# Shaping a minibinder against a sigma factor domain protein

The target was the RNA polymerase sigma factor 70 region 4 type 2 domain-containing protein of Arcobacter sp. FWKO B: MAVLDITGAVASNIKILQGELKNEKELIEVLKKRLTKKEFKVFVAMEEGIDESKIADMVKMDEDGVAETYQTVIKKLNQEKLKQELTL

The starting design was a 71-residue minibinder: MSKKEFEEKLQKLQEELQKAMKKHQEDMKDFMESQYGSDEQREQAYLAIQRKFMKRYERYMAKLEALLAKA

A model of the two together, with the target as the first chain:
Amino acid sequence: MAVLDITGAVASNIKILQGELKNEKELIEVLKKRLTKKEFKVFVAMEEGIDESKIADMVKMDEDGVAETYQTVIKKLNQEKLKQELTL
Amino acid sequence: MSKKEFEEKLQKLQEELQKAMKKHQEDMKDFMESQYGSDEQREQAYLAIQRKFMKRYERYMAKLEALLAKA
């Protein structure tokens, strides 16, 4: 199984990305700072292609909760404030 | 396992594949509507979308193979 490219995962979920993303280490630090622990776990698992039913078990919520949490992460990634923190 | 159990598990796997395909179509539509600061960044986003779908497909195939081995 390939190691997750977190930079690509973040880029693929932002609608308008004009700046260069920070390096992987710094990018993960910003994500952990601005996302809740569950939000971060859900985002990474979704981007690794793990199905929602298994993610629900991993984070102890139902599938609707997983989907809602993922949508919240995507909304946060598209906020200008967070995008400024994620970019150089 | 019974024929009923096998058929139910197969149906769930088919639904899993259909969900993965729908998500991939949505991801590609969003990607086509997105703007990036460089060709490199756009390619990186594209490859992430493709790898995500391929991982889901590979997991589906592994489950299907395991189910067929029990038939």

The binder had two helices joined by a loop. The loop hydrogen-bonded to the backbone of the target's Lys15 and Leu17. Helix 2 lay across the target's Gly8, Ala11 and Ser12, then ran past an acidic patch formed by Glu47, Glu48 and Asp51. Nothing here was measured: all structures and outcomes are computed predictions.

## Helix 2 and the acidic patch

Against the starting design, the R56Q, K63L mutant was at a predicted disadvantage in binding. Arg56 had hydrogen-bonded to the target's Met46 backbone and touched Gly49, while Lys63 had paired with the target's Asp51. Neither replacement kept a lasting contact, and salt bridges to the target's Lys15 and Asp5 also disappeared.

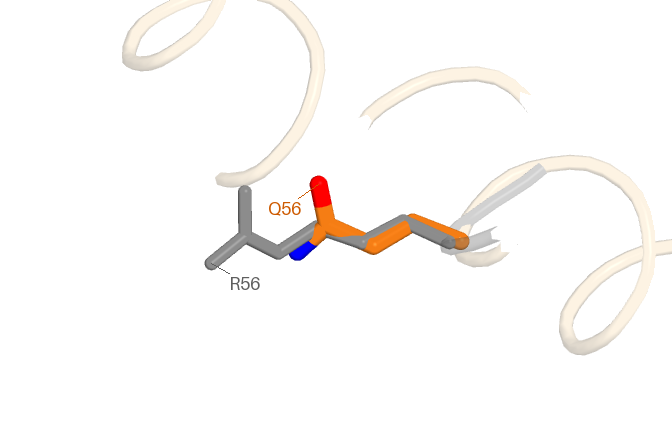
R56Q, with no target residue near enough to draw; close-ups show old side chains in gray, new ones in orange and target residues in blue. These views use one predicted model apiece and draw its polar contacts as dashes; the discussion ignores those that don't recur across predictions.

With R59Y, predicted binding deteriorated sharply. Arg59 had hydrogen-bonded to the backbone of the target's Glu48 and Gly49 and rested against Ile50. The mutant could not be placed reliably, suggesting that a rigid aromatic ring was a poor substitute for a flexible hydrogen-bond donor.

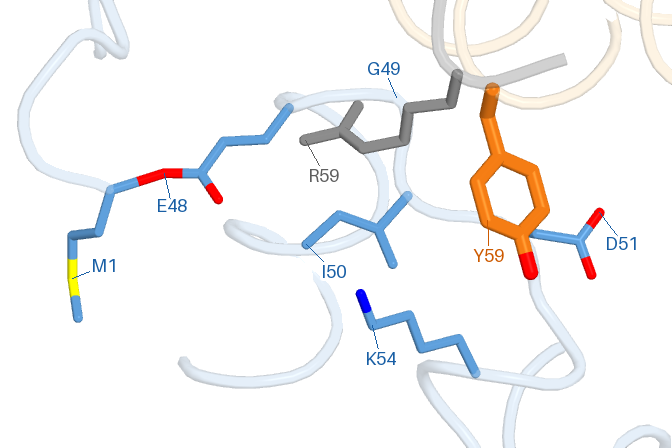
R59Y near the target's Glu48, Gly49 and Ile50.

The swaps M54A and K55R were predicted to stabilize binding, and this mutant became the best design so far. Position 54 had no persistent target contact with either residue. Lys55 had touched the target's Glu48, whereas Arg55 also reached Met1, although Arg59 lost its bond to the target's Gly49. Arginine's reach may have helped, but the swaps were not tested separately.

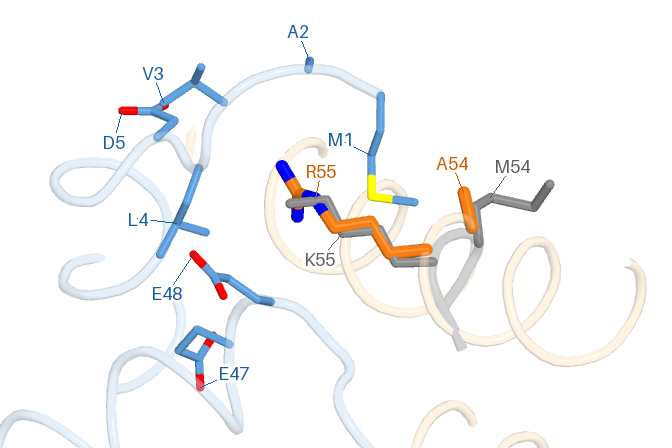
K55R and M54A, with the target's Met1 to Asp5, Glu47 and Glu48.

As a result of E33P and K52G, much predicted affinity was lost, and no dependable pose emerged. Glu33 had formed a salt bridge with the target's Lys15, and Lys52 another with the target's Glu47. Both charges were removed, and proline and glycine also tend to destabilize helices, so either swap could have been responsible.

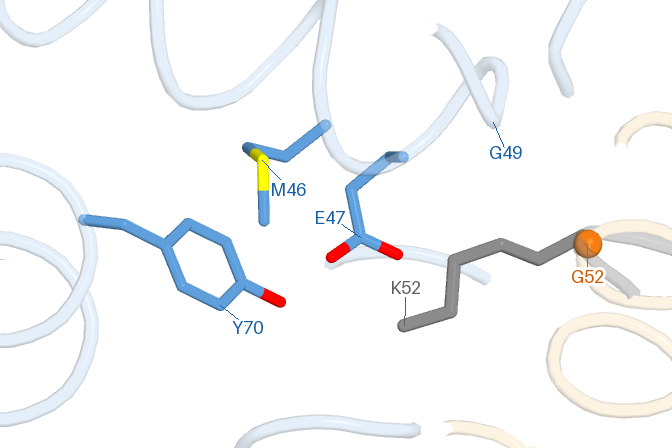
K52G, laid onto the earlier pose, near the target's Met46, Glu47 and Gly49.

Predicted affinity after R55M and R56K was reduced. Met55 still touched the target's Glu48 but no longer its Met1, while Lys56 kept the contact with the target's Gly49. The binder's Tyr36 hydrogen bond and Lys63 salt bridge also went. An uncharged residue at 55 was plausibly less suited to these acidic surroundings.

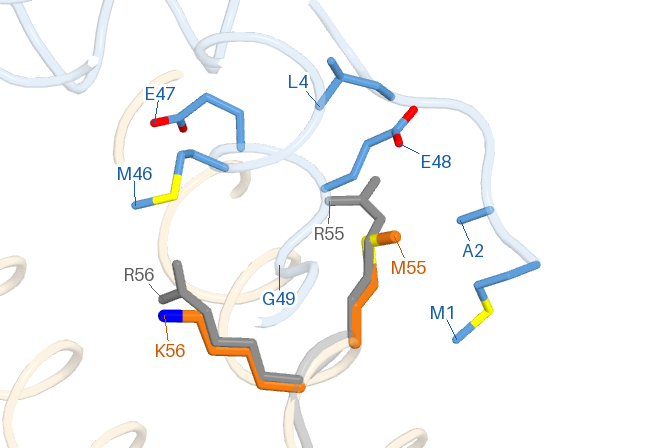
R55M and R56K near the target's Met1, Glu48 and Gly49.

## Helix 1 and the connecting loop

Between the E16K, E33L mutant and the best design so far, the predicted advantage lay with the latter. Glu16 had sat near the like-charged Asp51 of the target, yet lysine formed no salt bridge there. Leu33 traded the charge pair with the target's Lys15 for packing against Ile16. The binder shifted, and its Gln35 lost a backbone bond to Lys15.

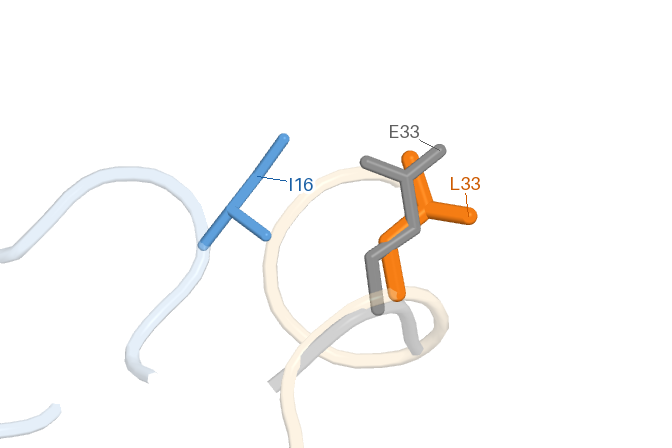
E33L beside the target's Ile16, with the old binder laid onto the new pose.

With E16Q and R55H, modelled binding fell steeply. Gln16 made no lasting target contact. His55 hydrogen-bonded to the target's Glu48 backbone but gave up arginine's packing against Met1 and Glu48, and the binder's Arg59 lost its own bond to that backbone. Shorter and usually neutral, histidine may have covered this surface poorly.

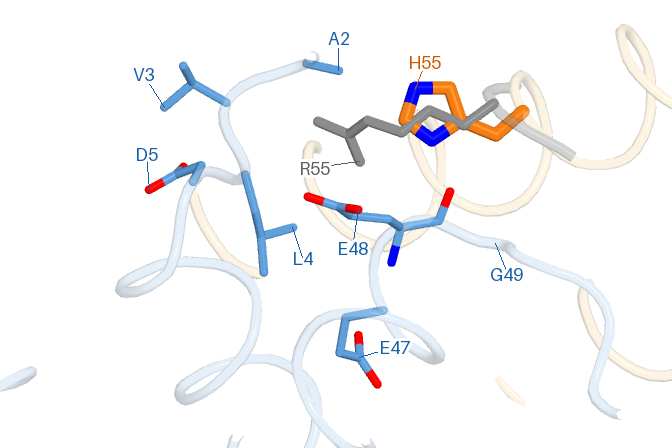
R55H near the target's Ala2, Leu4, Glu47 and Glu48.

The pair Q35L and A45S was predicted to be strongly destabilizing for binding. Gln35 had bonded backbone to backbone with the target's Lys15 and Leu17 and packed against Ile16. Leu35 bonded to Leu17 and Gly19 instead, suggesting that the loop had slipped. On helix 2, Ser45 kept alanine's contact with the target's Ala11 but not with Ser12.

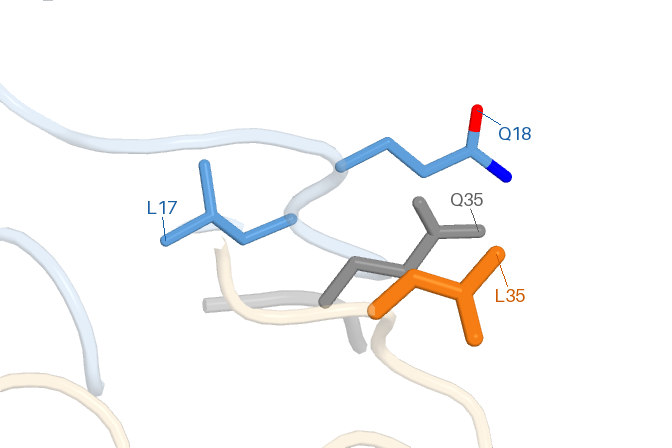
Q35L near the target's Leu17 and Gln18, with the old binder laid onto the new pose.

The single swap Q35T cost predicted affinity. Threonine preserved glutamine's contacts with the target's Lys15, Ile16 and Leu17, but neighboring Tyr36 lost its hydrogen bond to the target's Ala11 backbone. The Leu35 mutant had lost that bond too, so Gln35 may have helped position its neighbor.

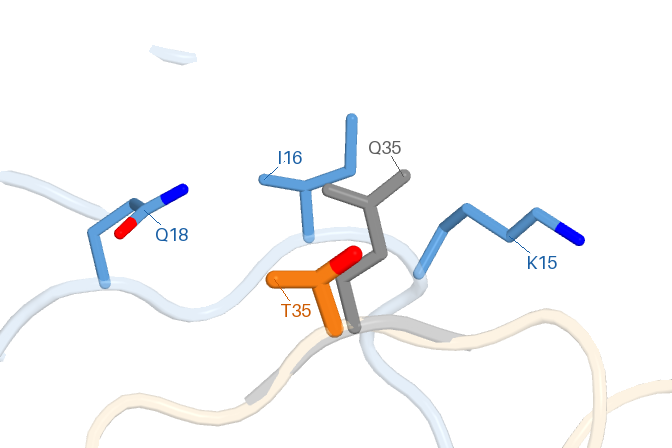
Q35T beside the target's Lys15, Ile16 and Gln18.

Predicted affinity after S34G and Q41F was greatly reduced, with no trustworthy pose. Ser34 had rested on the target's Lys15, while Gln41, early in helix 2, had packed against the target's Leu17 and hydrogen-bonded to the Gly19 backbone. Phenylalanine could not supply that side-chain bond, and glycine may have loosened the loop.

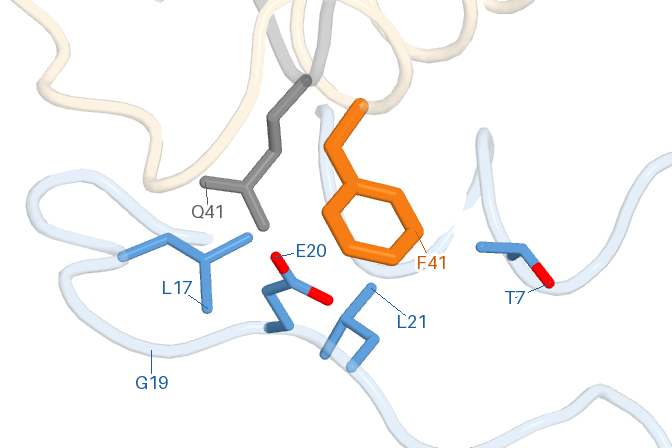
Q41F near the target's Thr7, Leu17, Gly19 and Leu21.

## Around the target's Gly49 and Asp51

R56S held a predicted advantage over the best design so far and replaced it. Arg56 had by then only packed against the target's Gly49, whereas serine both packed there and hydrogen-bonded to its backbone. The binder's Lys19 took over from Lys63 in pairing with the target's Asp51, Glu16 now touched that aspartate, and Arg55 gained a bond to the target's Ala2 backbone. A short donor probably allowed a closer fit than arginine, glutamine or lysine.

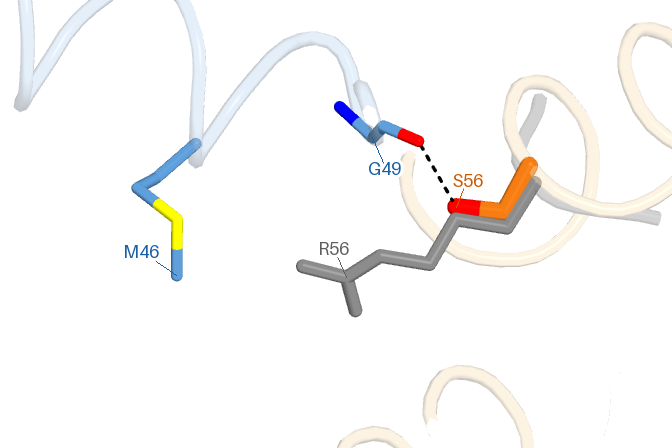
R56S beside the target's Met46 and Gly49.

With E16R, predicted binding deteriorated greatly. Although the swap put an opposite charge where glutamate had met the target's Asp51, Arg16 made no sustained contact. The pose shifted much as in the Lys16 mutant, breaking the binder's salt bridges from Lys19 to Asp51 and from Glu33 to Lys15. Charge matching alone was evidently a poor guide here.

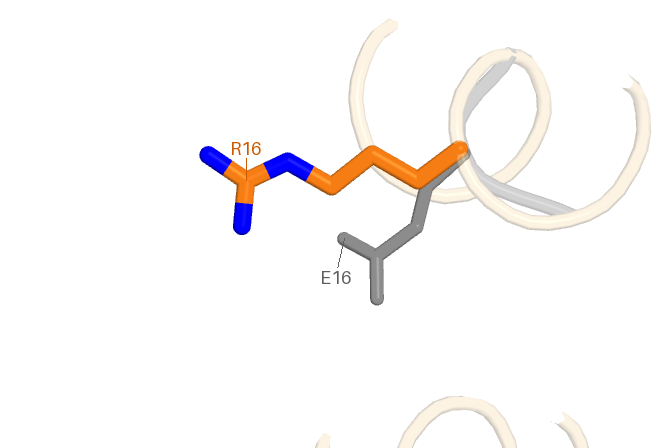
E16R, with the old binder laid onto the new pose and no target residue near enough to draw.

E16L with E58G was computed to destabilize binding severely. Leu16 did not keep the contact with the target's Asp51, and Gly58 gave up glutamate's packing against the target's Met1. The binder shifted and lost the same salt bridges as with Arg16, hinting that contact at position 16 helped hold the pose.

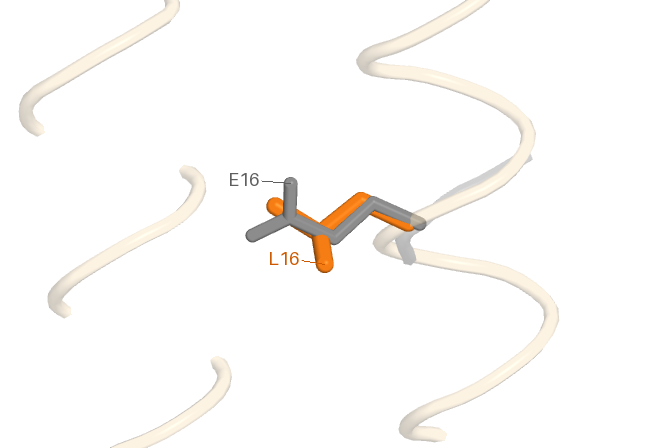
E16L, with the old binder laid onto the new pose and no target residue near enough to draw.

As a result of A48S and R59Q, predicted affinity was essentially neither gained nor lost, and the swaps were not kept. Ser48 stayed against the target's Gly8 and added a bond to the Ala9 backbone. Gln59 lost the target's Met1 but retained the Glu48 backbone bond and Ile50 packing. Glutamine may have preserved arginine's main role, or the swaps may have offset each other.

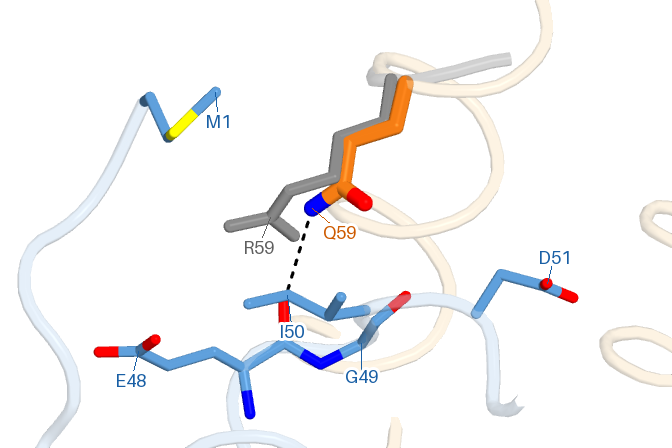
R59Q near the target's Met1, Glu48 and Ile50.

Predicted affinity after E16M and R51N improved, giving a new best design so far. Met16 packed against the target's Asp51 without glutamate's like charge, and Asn51 kept arginine's contact with the target's Ala2. Arg55 gained a salt bridge to the target's Glu48, while Lys19 lost its own to Asp51. Methionine was the only replacement at 16 to keep touching Asp51, a plausible benefit, though Asn51 may have contributed.

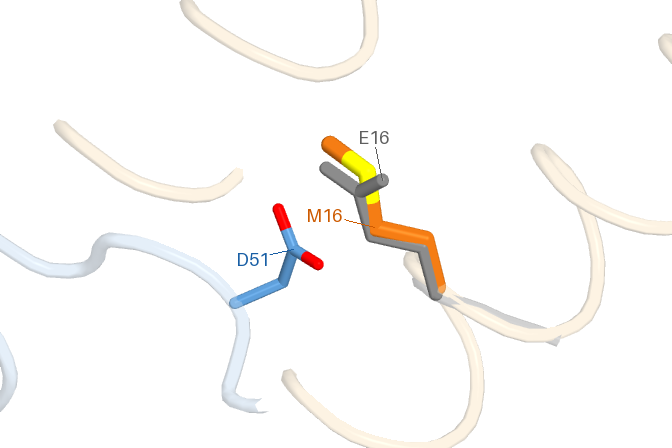
E16M beside the target's Asp51.

## Between the target's Glu48 and its N-terminus

Against the best design so far, the R55M, R59L mutant was at a large predicted disadvantage and had no reliable pose. Both arginines had formed salt bridges with the target's Glu48 and bonded to its backbone. Arg55 had also bonded to the target's Ala2 and Glu47 backbones and packed against Met1 and Leu4. Nonpolar side chains could replace none of the polar links.

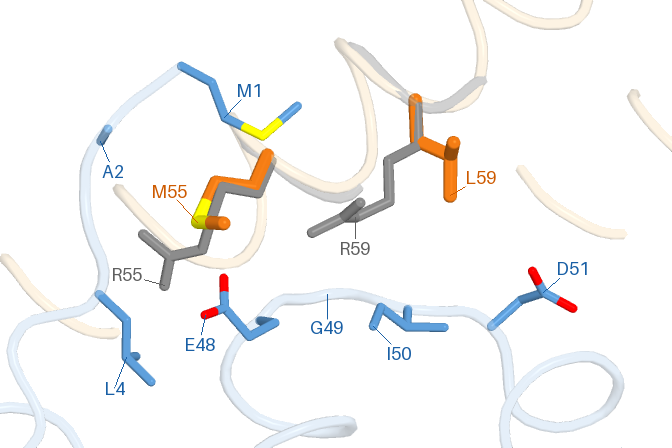
R55M and R59L, laid onto the earlier pose, near the target's Met1, Glu48 and Ile50.

With R55H and E58D, predicted binding dropped sharply, and the pose was again uncertain. Both swaps shortened side chains that had touched the target's Met1. Histidine probably could not span the target's Ala2 and Glu48 as arginine had, though Asp58 may have shared in the loss.

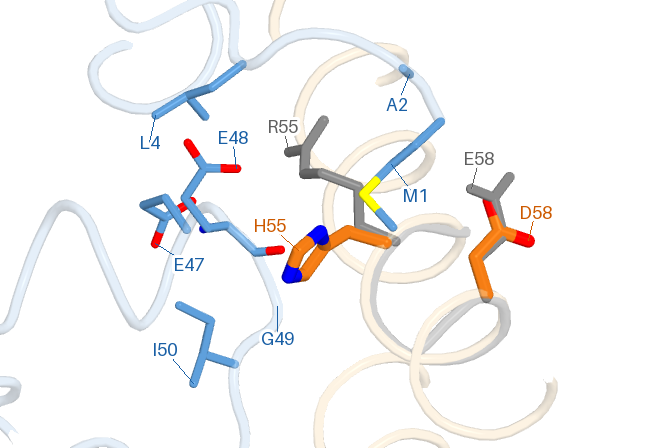
R55H and E58D, laid onto the earlier pose, near the target's Met1, Ala2 and Glu48.

## The resulting interface

The best design overall carried E16M, R51N, M54A, K55R and R56S: MSKKEFEEKLQKLQEMLQKAMKKHQEDMKDFMESQYGSDEQREQAYLAIQNKFARSYERYMAKLEALLAKA

Its interface was modelled with confidence, and it was predicted to bind far better than the starting design.

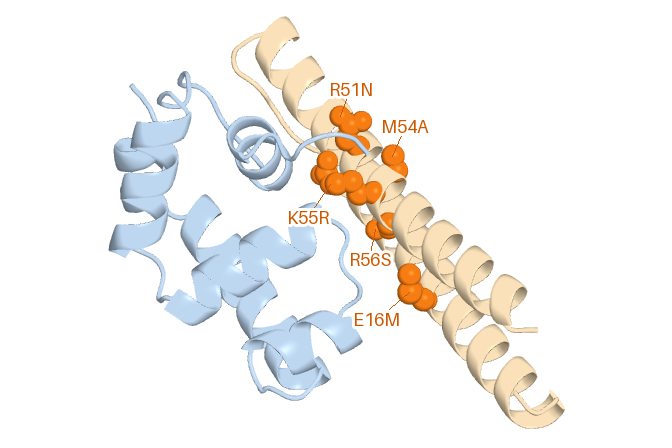
The final complex, with the target pale blue, the binder pale orange and the changed side chains as orange spheres.

On helix 2, the predictions favored arginine at 55, linking the target's N-terminus to Glu48, and a small hydrogen-bond donor at 56 against the target's Gly49. Position 59 suited a flexible donor, arginine or possibly glutamine. The favored designs kept Lys52 opposite the target's Glu47 and small residues at 45 and 48 against its first helix.

Around the loop, they retained Glu33 for the target's Lys15, Gln35 and Gly37 along its backbone, Tyr36 at its Ala11 and Gln41 at its Gly19. At binder position 16, they favored neutral, flexible methionine touching the target's Asp51.

The predictions argued against a positive charge at 16, branched residues at 35, histidine or methionine at 55, and aromatic or nonpolar residues at 59. Only E16R, Q35T and R59Y were tested alone among these, so the other warnings remain less certain.